The target was a Rap1a immunity protein domain-containing protein from Brevundimonas, and the sequence used may represent a single domain. The binding site lay across several helices and a short loop, combining nonpolar surface with a few charged side chains.

Target sequence: MSSLISSLIMAASLSVSSPTIALQDPVSQADRNDLECIALFALMASDPAEQVSGSVGMVYYLGRLEGRNPGTDQVRRFYTWASTYTDAEIGAMIERAAPRCGREMQTLGNTMITVGREMSQGS

Starting design, a 94-residue minibinder: SKKELAEGIADGLIKVLKIANKNGLITDEQADKYINILNSVDVDNPSSDDLDKQAKVILFGLFVLGQAKDKKIAGQISENYGKAIAKFFELLSQ

Predicted complex (target, then binder):
């Protein structure tokens, strides 16, 4: 577990052993929602039995952040954001966000179905 | 049910692999490799390991989708891949 995924997992679990000097970062609601899903999938990726599944979700949401915030180091941004929370706070946040994250991934699949049908029919 | 979802994921991914192979986007060896992975999944009672096997084929399917240049073929792949994605994340939420 010495990959970039392990680095993201370590960043998500870093926290409260040091005083947190919080910057009031104007993180939009859309960015906050996506960061929460990255945390969920990063936690999944830390479990060898769920590693690939977590990686799929994590890459998707990092891509959403990059699309809205081009040129920002999204990995560093996630690490910085996650480090402002305790492990317990991250766990509660993930639990609350998980249904939405799942629905968003299902919506992605449904969009691919719709667009794929249109493309294959020459519309 | 979990079984219906796991079967649907496998069906969608197998169709992606077969369409890609028929159209020269992947080799016979690549198609066989990933179809064998899908056939090893216990659809009756899928474990986390079984879901991770399907996720590996999902990642390969994304590569396949990126190789399709013909609009009609890309659409057929996207439709079946999308079915697999939607069902996969529905199954994970259970």
């Amino acid at each position: 577990m010495s990959s970039l995924i392990s680095s993201l997992i370590m960043a998500a679990s870093l926290s409260v052993s040091s005083p947190t000097i919080a910057l009031q970062d104007p993180v939009s609601q859309a960015d906050r929602n996506d960061l929460e899903c990255i945390a969920l999938f990063a936690l999944m990726a830390s479990d060898p039995a769920e590693q690939v599944s977590g990686s799929v979700g994590m890459v998707y949401y990092l891509g959403r952040l990059e699309g809205r915030n081009p040129g920002t180091d999204q990995v560093r941004r996630f690490y910085t954001w996650a480090s402002t929370y305790t492990d317990a706070e991250i766990g509660a946040m993930i639990e609350r966000a998980a249904p939405r994250c799942g629905r968003e991934m299902q919506t992605l699949g449904n969009t691919m179905i719709t667009v794929g049908r249109e493309m294959s029919q020459g519309s | 049910s979990k079984k219906e979802l796991a079967e649907g994921i496998a069906d969608g991914l197998i169709k992606v692999l077969k369409i890609a192979n028929k159209n020269g986007l992947i080799t016979d060896e690549q198609a066989d490799k990933y179809i064998n992975i899908l056939n090893s999944v216990d659809v009756d009672n899928p474990s986390s390991d079984d879901l991770d096997k399907q996720a590996k084929v999902i990642l390969f399917g994304l590569f396949v989708l990126g190789q399709a240049k013909d609009k009609k073929i890309a659409g057929q792949i996207s439709e079946n891949y999308g079915k697999a994605i939607a069902k996969f994340f529905e199954l994970l939420s259970q």

The binder's third helix met the target around A49 to V56, while its fourth helix ran along the target from M105 to S120 and also reached F41, M44, S53 and V56. All structures and binding outcomes described here were computed, and none was measured. Each design made one substitution in the current lead, the best-scoring sequence up to that point. Substitutions always refer to the binder.

## Design 1: D52M

In the third helix, D52 was replaced with methionine. The aspartate had rested against target A49, E50 and V52, hydrogen-bonding to the backbone of V52 and S53 and to the S53 side chain. The design scored far below the starting sequence and was dropped. It could not be placed reliably on the target, but the likely cause was that methionine cannot reproduce the hydrogen bonds of a carboxylate.

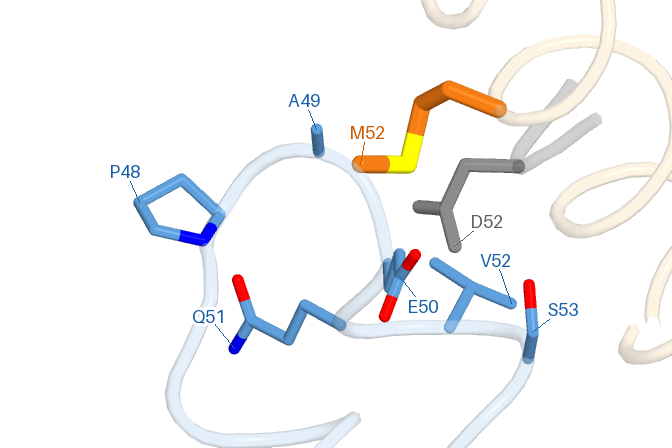
D52M beside target residues P48 to S53, with the old side chain in gray, the new one in orange and target residues in blue. In every panel, a dashed line is a polar contact in that particular model; only those that persist from model to model count as bonds in the text.

## Design 2: K83D

K83D reversed the charge of a fourth-helix lysine that touched target I113 and lay near the similarly charged R117. Predicted affinity was essentially unchanged, and the starting sequence remained the current lead. The aspartate kept the I113 contact and removed the pairing of like charges, which suggested that this repulsion had cost little.

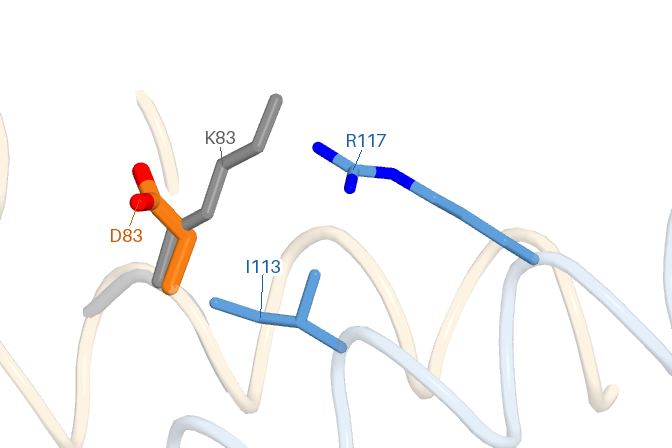
K83D with target I113 and R117.

## Design 3: E90D

Toward the end of the fourth helix, E90 lay against target Q106. Shortening it to aspartate gave a score level with the current lead, and the substitution was not kept. D90 only grazed Q106, so close packing there appeared dispensable, at least while the acidic group remained.

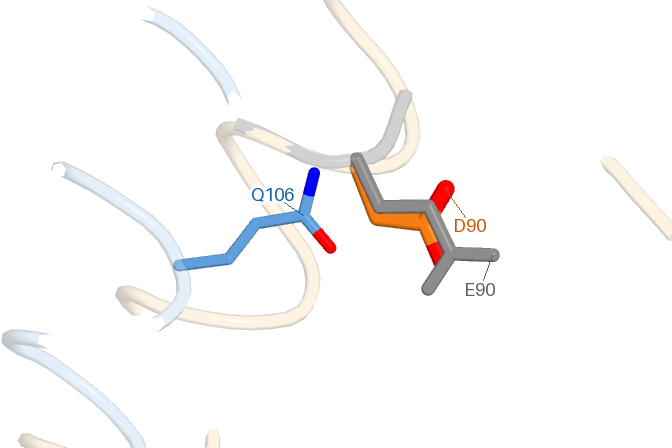
E90D with target Q106.

## Design 4: E90L

E90L exchanged the same glutamate, the neighbor of target Q106, for a branched nonpolar side chain. This was predicted to impair binding, and E90 stayed. No dependable model of the complex emerged, leaving the new contacts unknown. Since aspartate had been tolerated with little packing, the loss of polarity was a more plausible cause than the loss of contact.

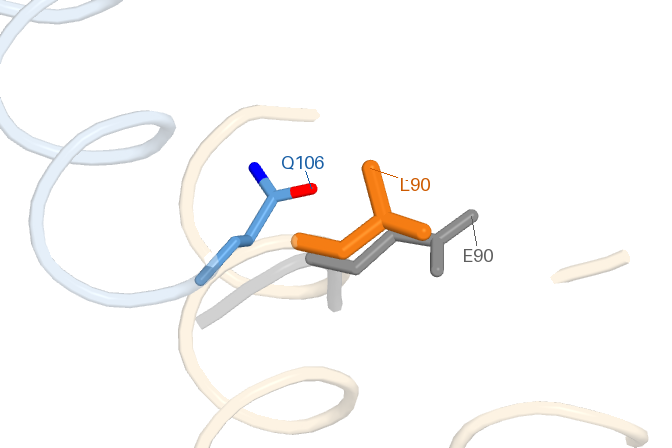
E90L beside target Q106.

## Design 5: E79L

Leucine replaced fourth-helix E79, which contacted target I113, G116 and R117 and formed a salt bridge with the arginine. The design scored about the same as the current lead and was not carried forward. L79 touched the same residues without the salt bridge, and binder K83 no longer sat close to R117. Either the bridge contributed little, or nonpolar contact and reduced repulsion made up for it.

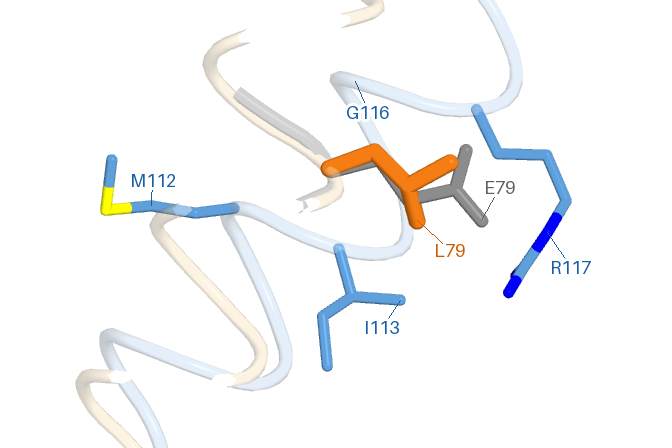
E79L with target M112, I113, G116 and R117.

## Design 6: E90Y

E90Y put an aromatic ring where the glutamate had met target Q106. No appreciable change in binding was predicted, so the current lead stood. Tyrosine preserved the Q106 contact, and a negative charge was evidently not required. Its hydroxyl may have supplied the polarity that glutamate and aspartate shared and leucine lacked.

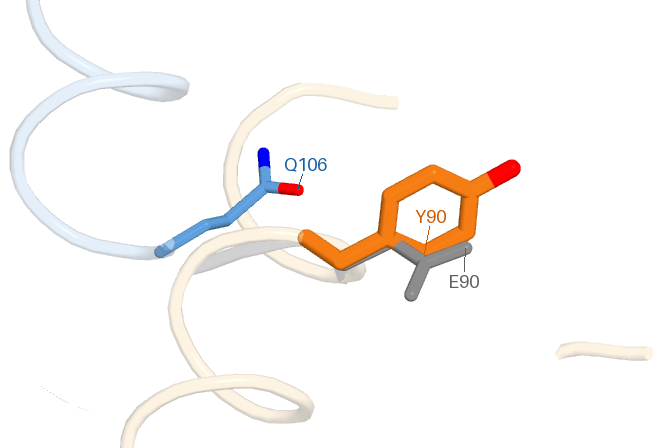
E90Y next to target Q106.

## Design 7: D52K

Lysine was substituted for binder D52, the hydrogen-bonding partner of target V52 and S53. Predicted affinity decreased, and the aspartate was retained. The bound arrangement was too uncertain to interpret. Although target E50 offered an opposite charge nearby, a lysine side chain cannot accept hydrogen bonds from backbone amides, so it probably shared the deficiency of methionine.

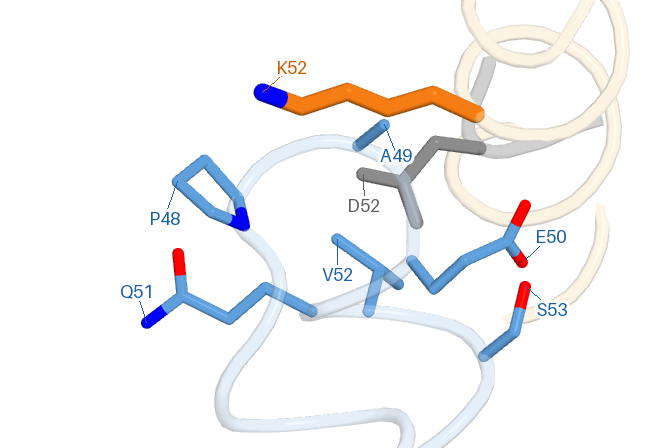
D52K with the target segment from P48 to S53.

## Design 8: A55V

A55, in the third helix, sat against target V52 and S53 and was enlarged to valine. The result scored far below the current lead and was discarded. With no trustworthy placement of the binder, the cause could only be inferred. The alanine methyl probably occupied a tight space, where a branched side chain would push the helix away and disturb the hydrogen bonds of nearby binder D52.

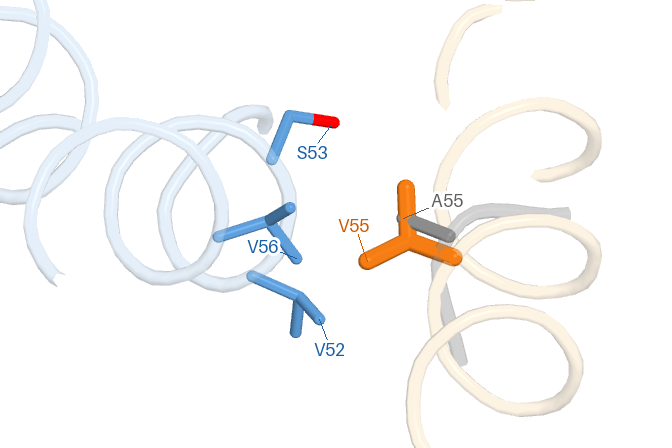
A55V with target V52, S53 and V56.

## Design 9: S48K

Near the start of the third helix, S48 touched target A49 and was changed to lysine. Predicted affinity increased sharply, and this design became the current lead. K48 lay along target E50 and formed a salt bridge with it, while binder D52 gained a hydrogen bond to the backbone of target Q51. The charge pair likely helped both directly and by settling the target loop against the aspartate.

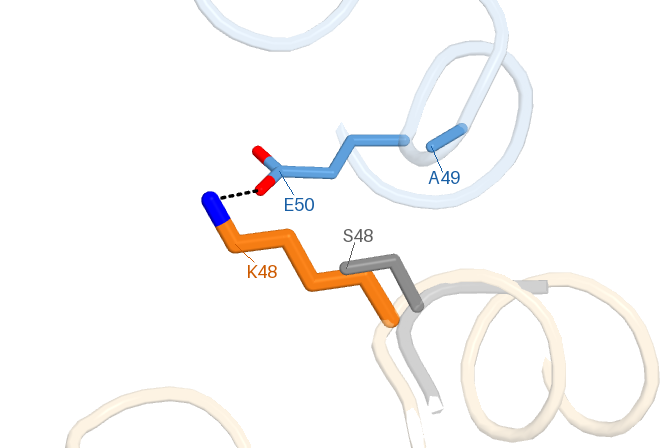
S48K with target A49 and E50.

## Design 10: D52P

With K48 in place, proline replaced D52, whose hydrogen bonds now reached target Q51, V52 and S53. The substitution was predicted to impair binding severely and was rejected. No reliable complex was obtained. Proline removed the carboxylate and may also have distorted the helix, although the methionine and lysine results suggested that losing the hydrogen bonds was damaging enough.

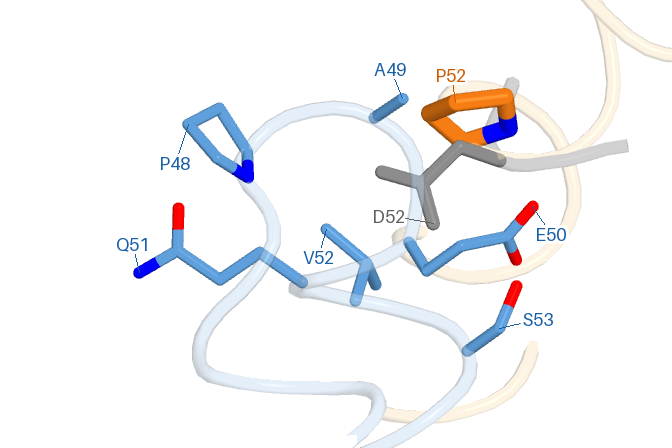
D52P alongside target residues P48 to S53.

## Design 11: D49E

Binder D49, in the third helix, made only glancing contact with target A49 and was lengthened to glutamate. The design scored above the current lead and replaced it, carrying both K48 and E49 forward. The glutamate now rested against target A49. Because the charge was unchanged, the extra reach of one methylene group was the likely source of the gain.

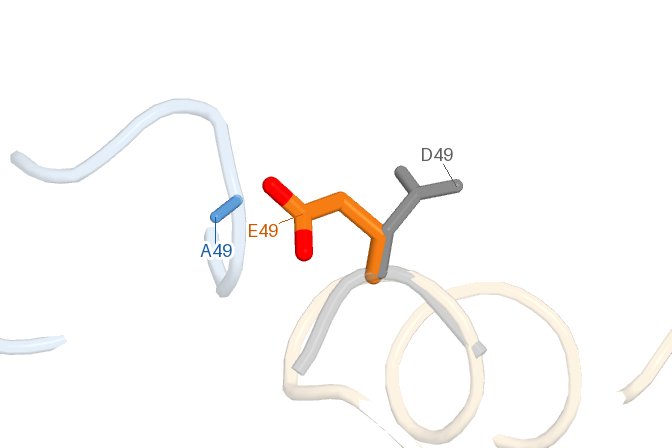
D49E with target A49.

## Design 12: K48E

K48E reversed the charge of the lysine paired with target E50. Predicted affinity decreased steeply, so K48 was kept. The glutamate still touched E50, but it placed a negative charge near both target D47 and E50, and binder D52 lost its hydrogen bond to the target Q51 backbone. Taken together, serine, lysine and glutamate pointed to charge, more than length, as the deciding property here.

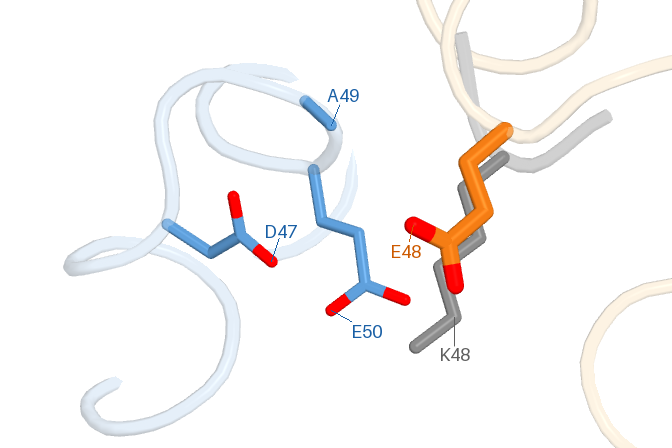
K48E with target D47, A49 and E50.

## Design 13: S93M

At the end of the fourth helix, methionine replaced S93, which had scarcely reached target Q106. This was predicted to improve binding, and the design became the current lead. M93 settled against target L40, F41, M44 and G102, and binder L92 gained contact with target S53. The long, flexible side chain probably helped by covering a hydrophobic patch beyond the reach of serine.

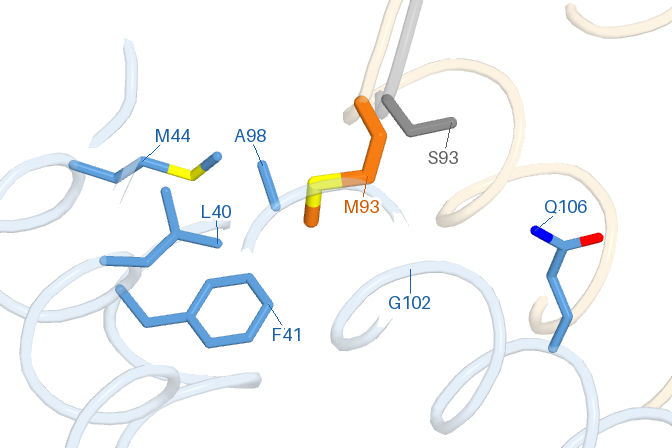
S93M with target L40, F41, M44, A98, G102 and Q106.

## Design 14: L51M

L51M altered a third-helix leucine that only brushed target S53. The score was comparable to that of the current lead, which was retained. Methionine made equally marginal contact with S53, consistent with a position that contributed little to the interface with either side chain.

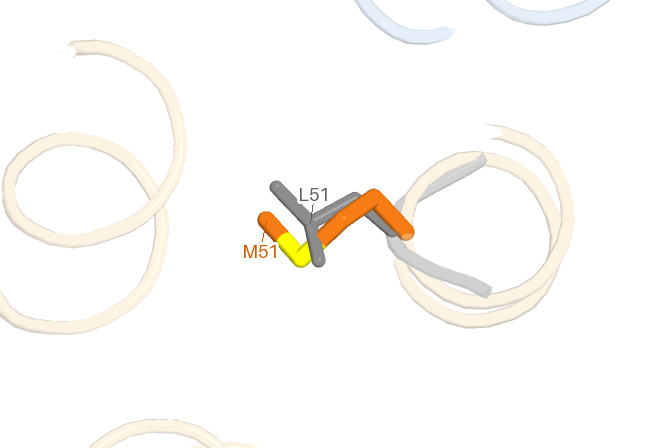
L51M, with no target residue near enough to be drawn.

## Design 15: A86Q

Fourth-helix A86, which faced and touched target G109, was changed to glutamine. Predicted affinity stayed about the same, and the substitution was not adopted. Q86 contacted target Q106 instead and hydrogen-bonded to N110. The new bond may only have repaid the cost of taking a flexible polar side chain out of water and giving up the G109 contact.

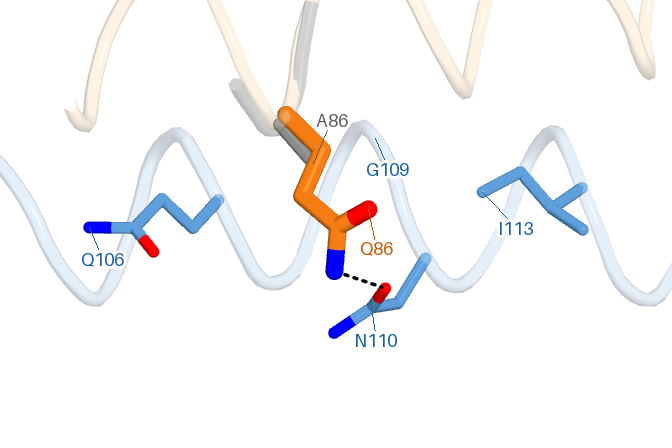
A86Q with target Q106, G109, N110 and I113.

## Design 16: A86N

A86N placed a shorter amide where the alanine met target G109. The design scored neither clearly above nor below the current lead, and alanine remained. N86 hydrogen-bonded to target N110 and the Q106 backbone, while binder E90 lost its contact with Q106. As with glutamine, added hydrogen bonds seemed to be offset by lost packing.

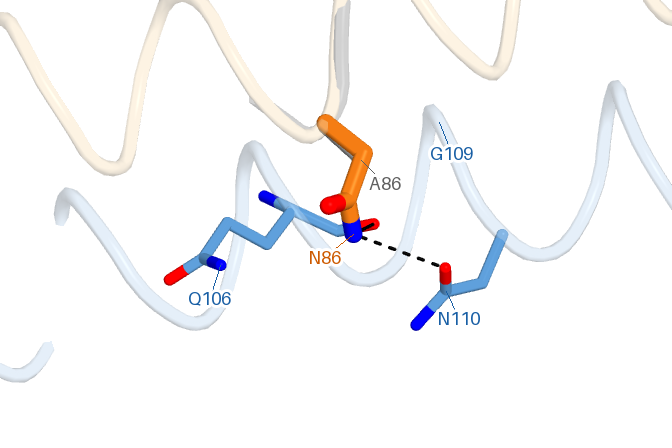
A86N with target Q106, G109 and N110.

## Design 17: K71P

Proline replaced K71, which lay against target M119 at the beginning of the fourth helix. The predicted effect on binding was negligible, and the current lead was unchanged. P71 only skimmed target M119 and S120, implying that the lysine contact was minor. Proline is also generally easier to accommodate in the first turn of a helix than farther along it.

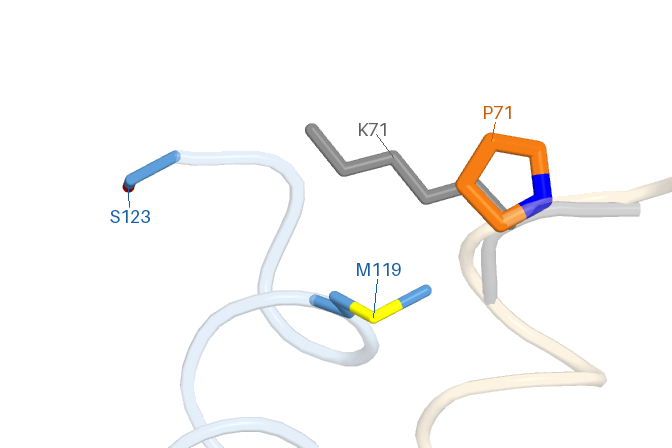
K71P with target M119 and S123.

## Design 18: K83W

K83W introduced a bulky aromatic side chain in place of the lysine touching target I113 near R117. It scored on a par with the current lead and was not kept. Tryptophan maintained the I113 contact and removed the like-charge pairing, but found no additional partner. Together with K83D, this suggested a position largely indifferent to size and charge.

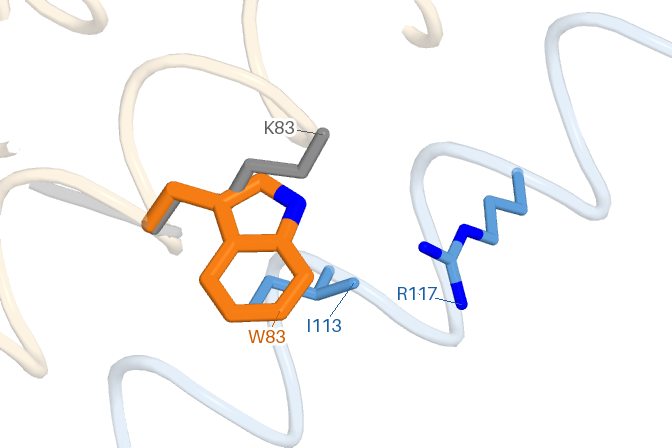
K83W beside target I113 and R117.

## Final design and target preferences

The best sequence overall was design 13, which combined S48K, D49E and S93M. It scored far above the starting design, and its interface was predicted with confidence.

Final sequence: SKKELAEGIADGLIKVLKIANKNGLITDEQADKYINILNSVDVDNPSKEDLDKQAKVILFGLFVLGQAKDKKIAGQISENYGKAIAKFFELLMQ

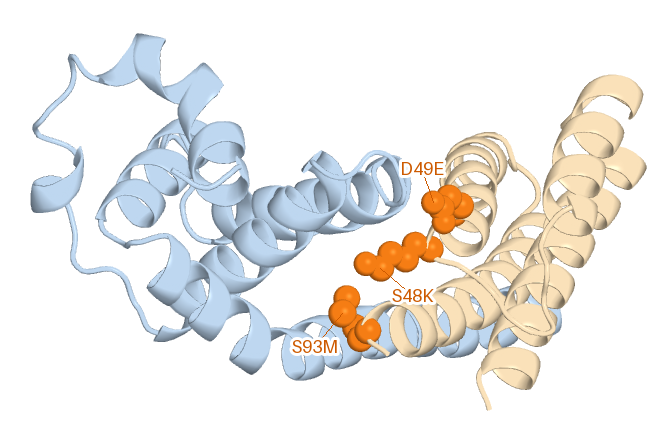
The final complex, with the target in pale blue, the binder in pale orange and the substituted side chains K48, E49 and M93 as orange spheres.

The predictions were most demanding where the binder's third helix met the target loop. They favored aspartate at binder position 52, hydrogen-bonded to the target backbone from Q51 to S53, and a small alanine at position 55. They also favored a positive side chain at position 48 to pair with target E50, and glutamate over aspartate at position 49 to reach target A49.

On the fourth helix, the predictions favored a long nonpolar side chain, methionine, at position 93 against target L40, F41 and M44. Binder F89 and L92, along with third-helix L59, also covered nonpolar target surface, although their contributions were not tested. Position 90 accepted side chains bearing a polar group, and the substitutions tried at positions 51, 71, 79, 83 and 86 made little difference, even when they added hydrogen bonds.

The changes to avoid, according to the predictions, were replacing D52, enlarging A55 to valine, placing a negative charge at position 48 and putting leucine at position 90.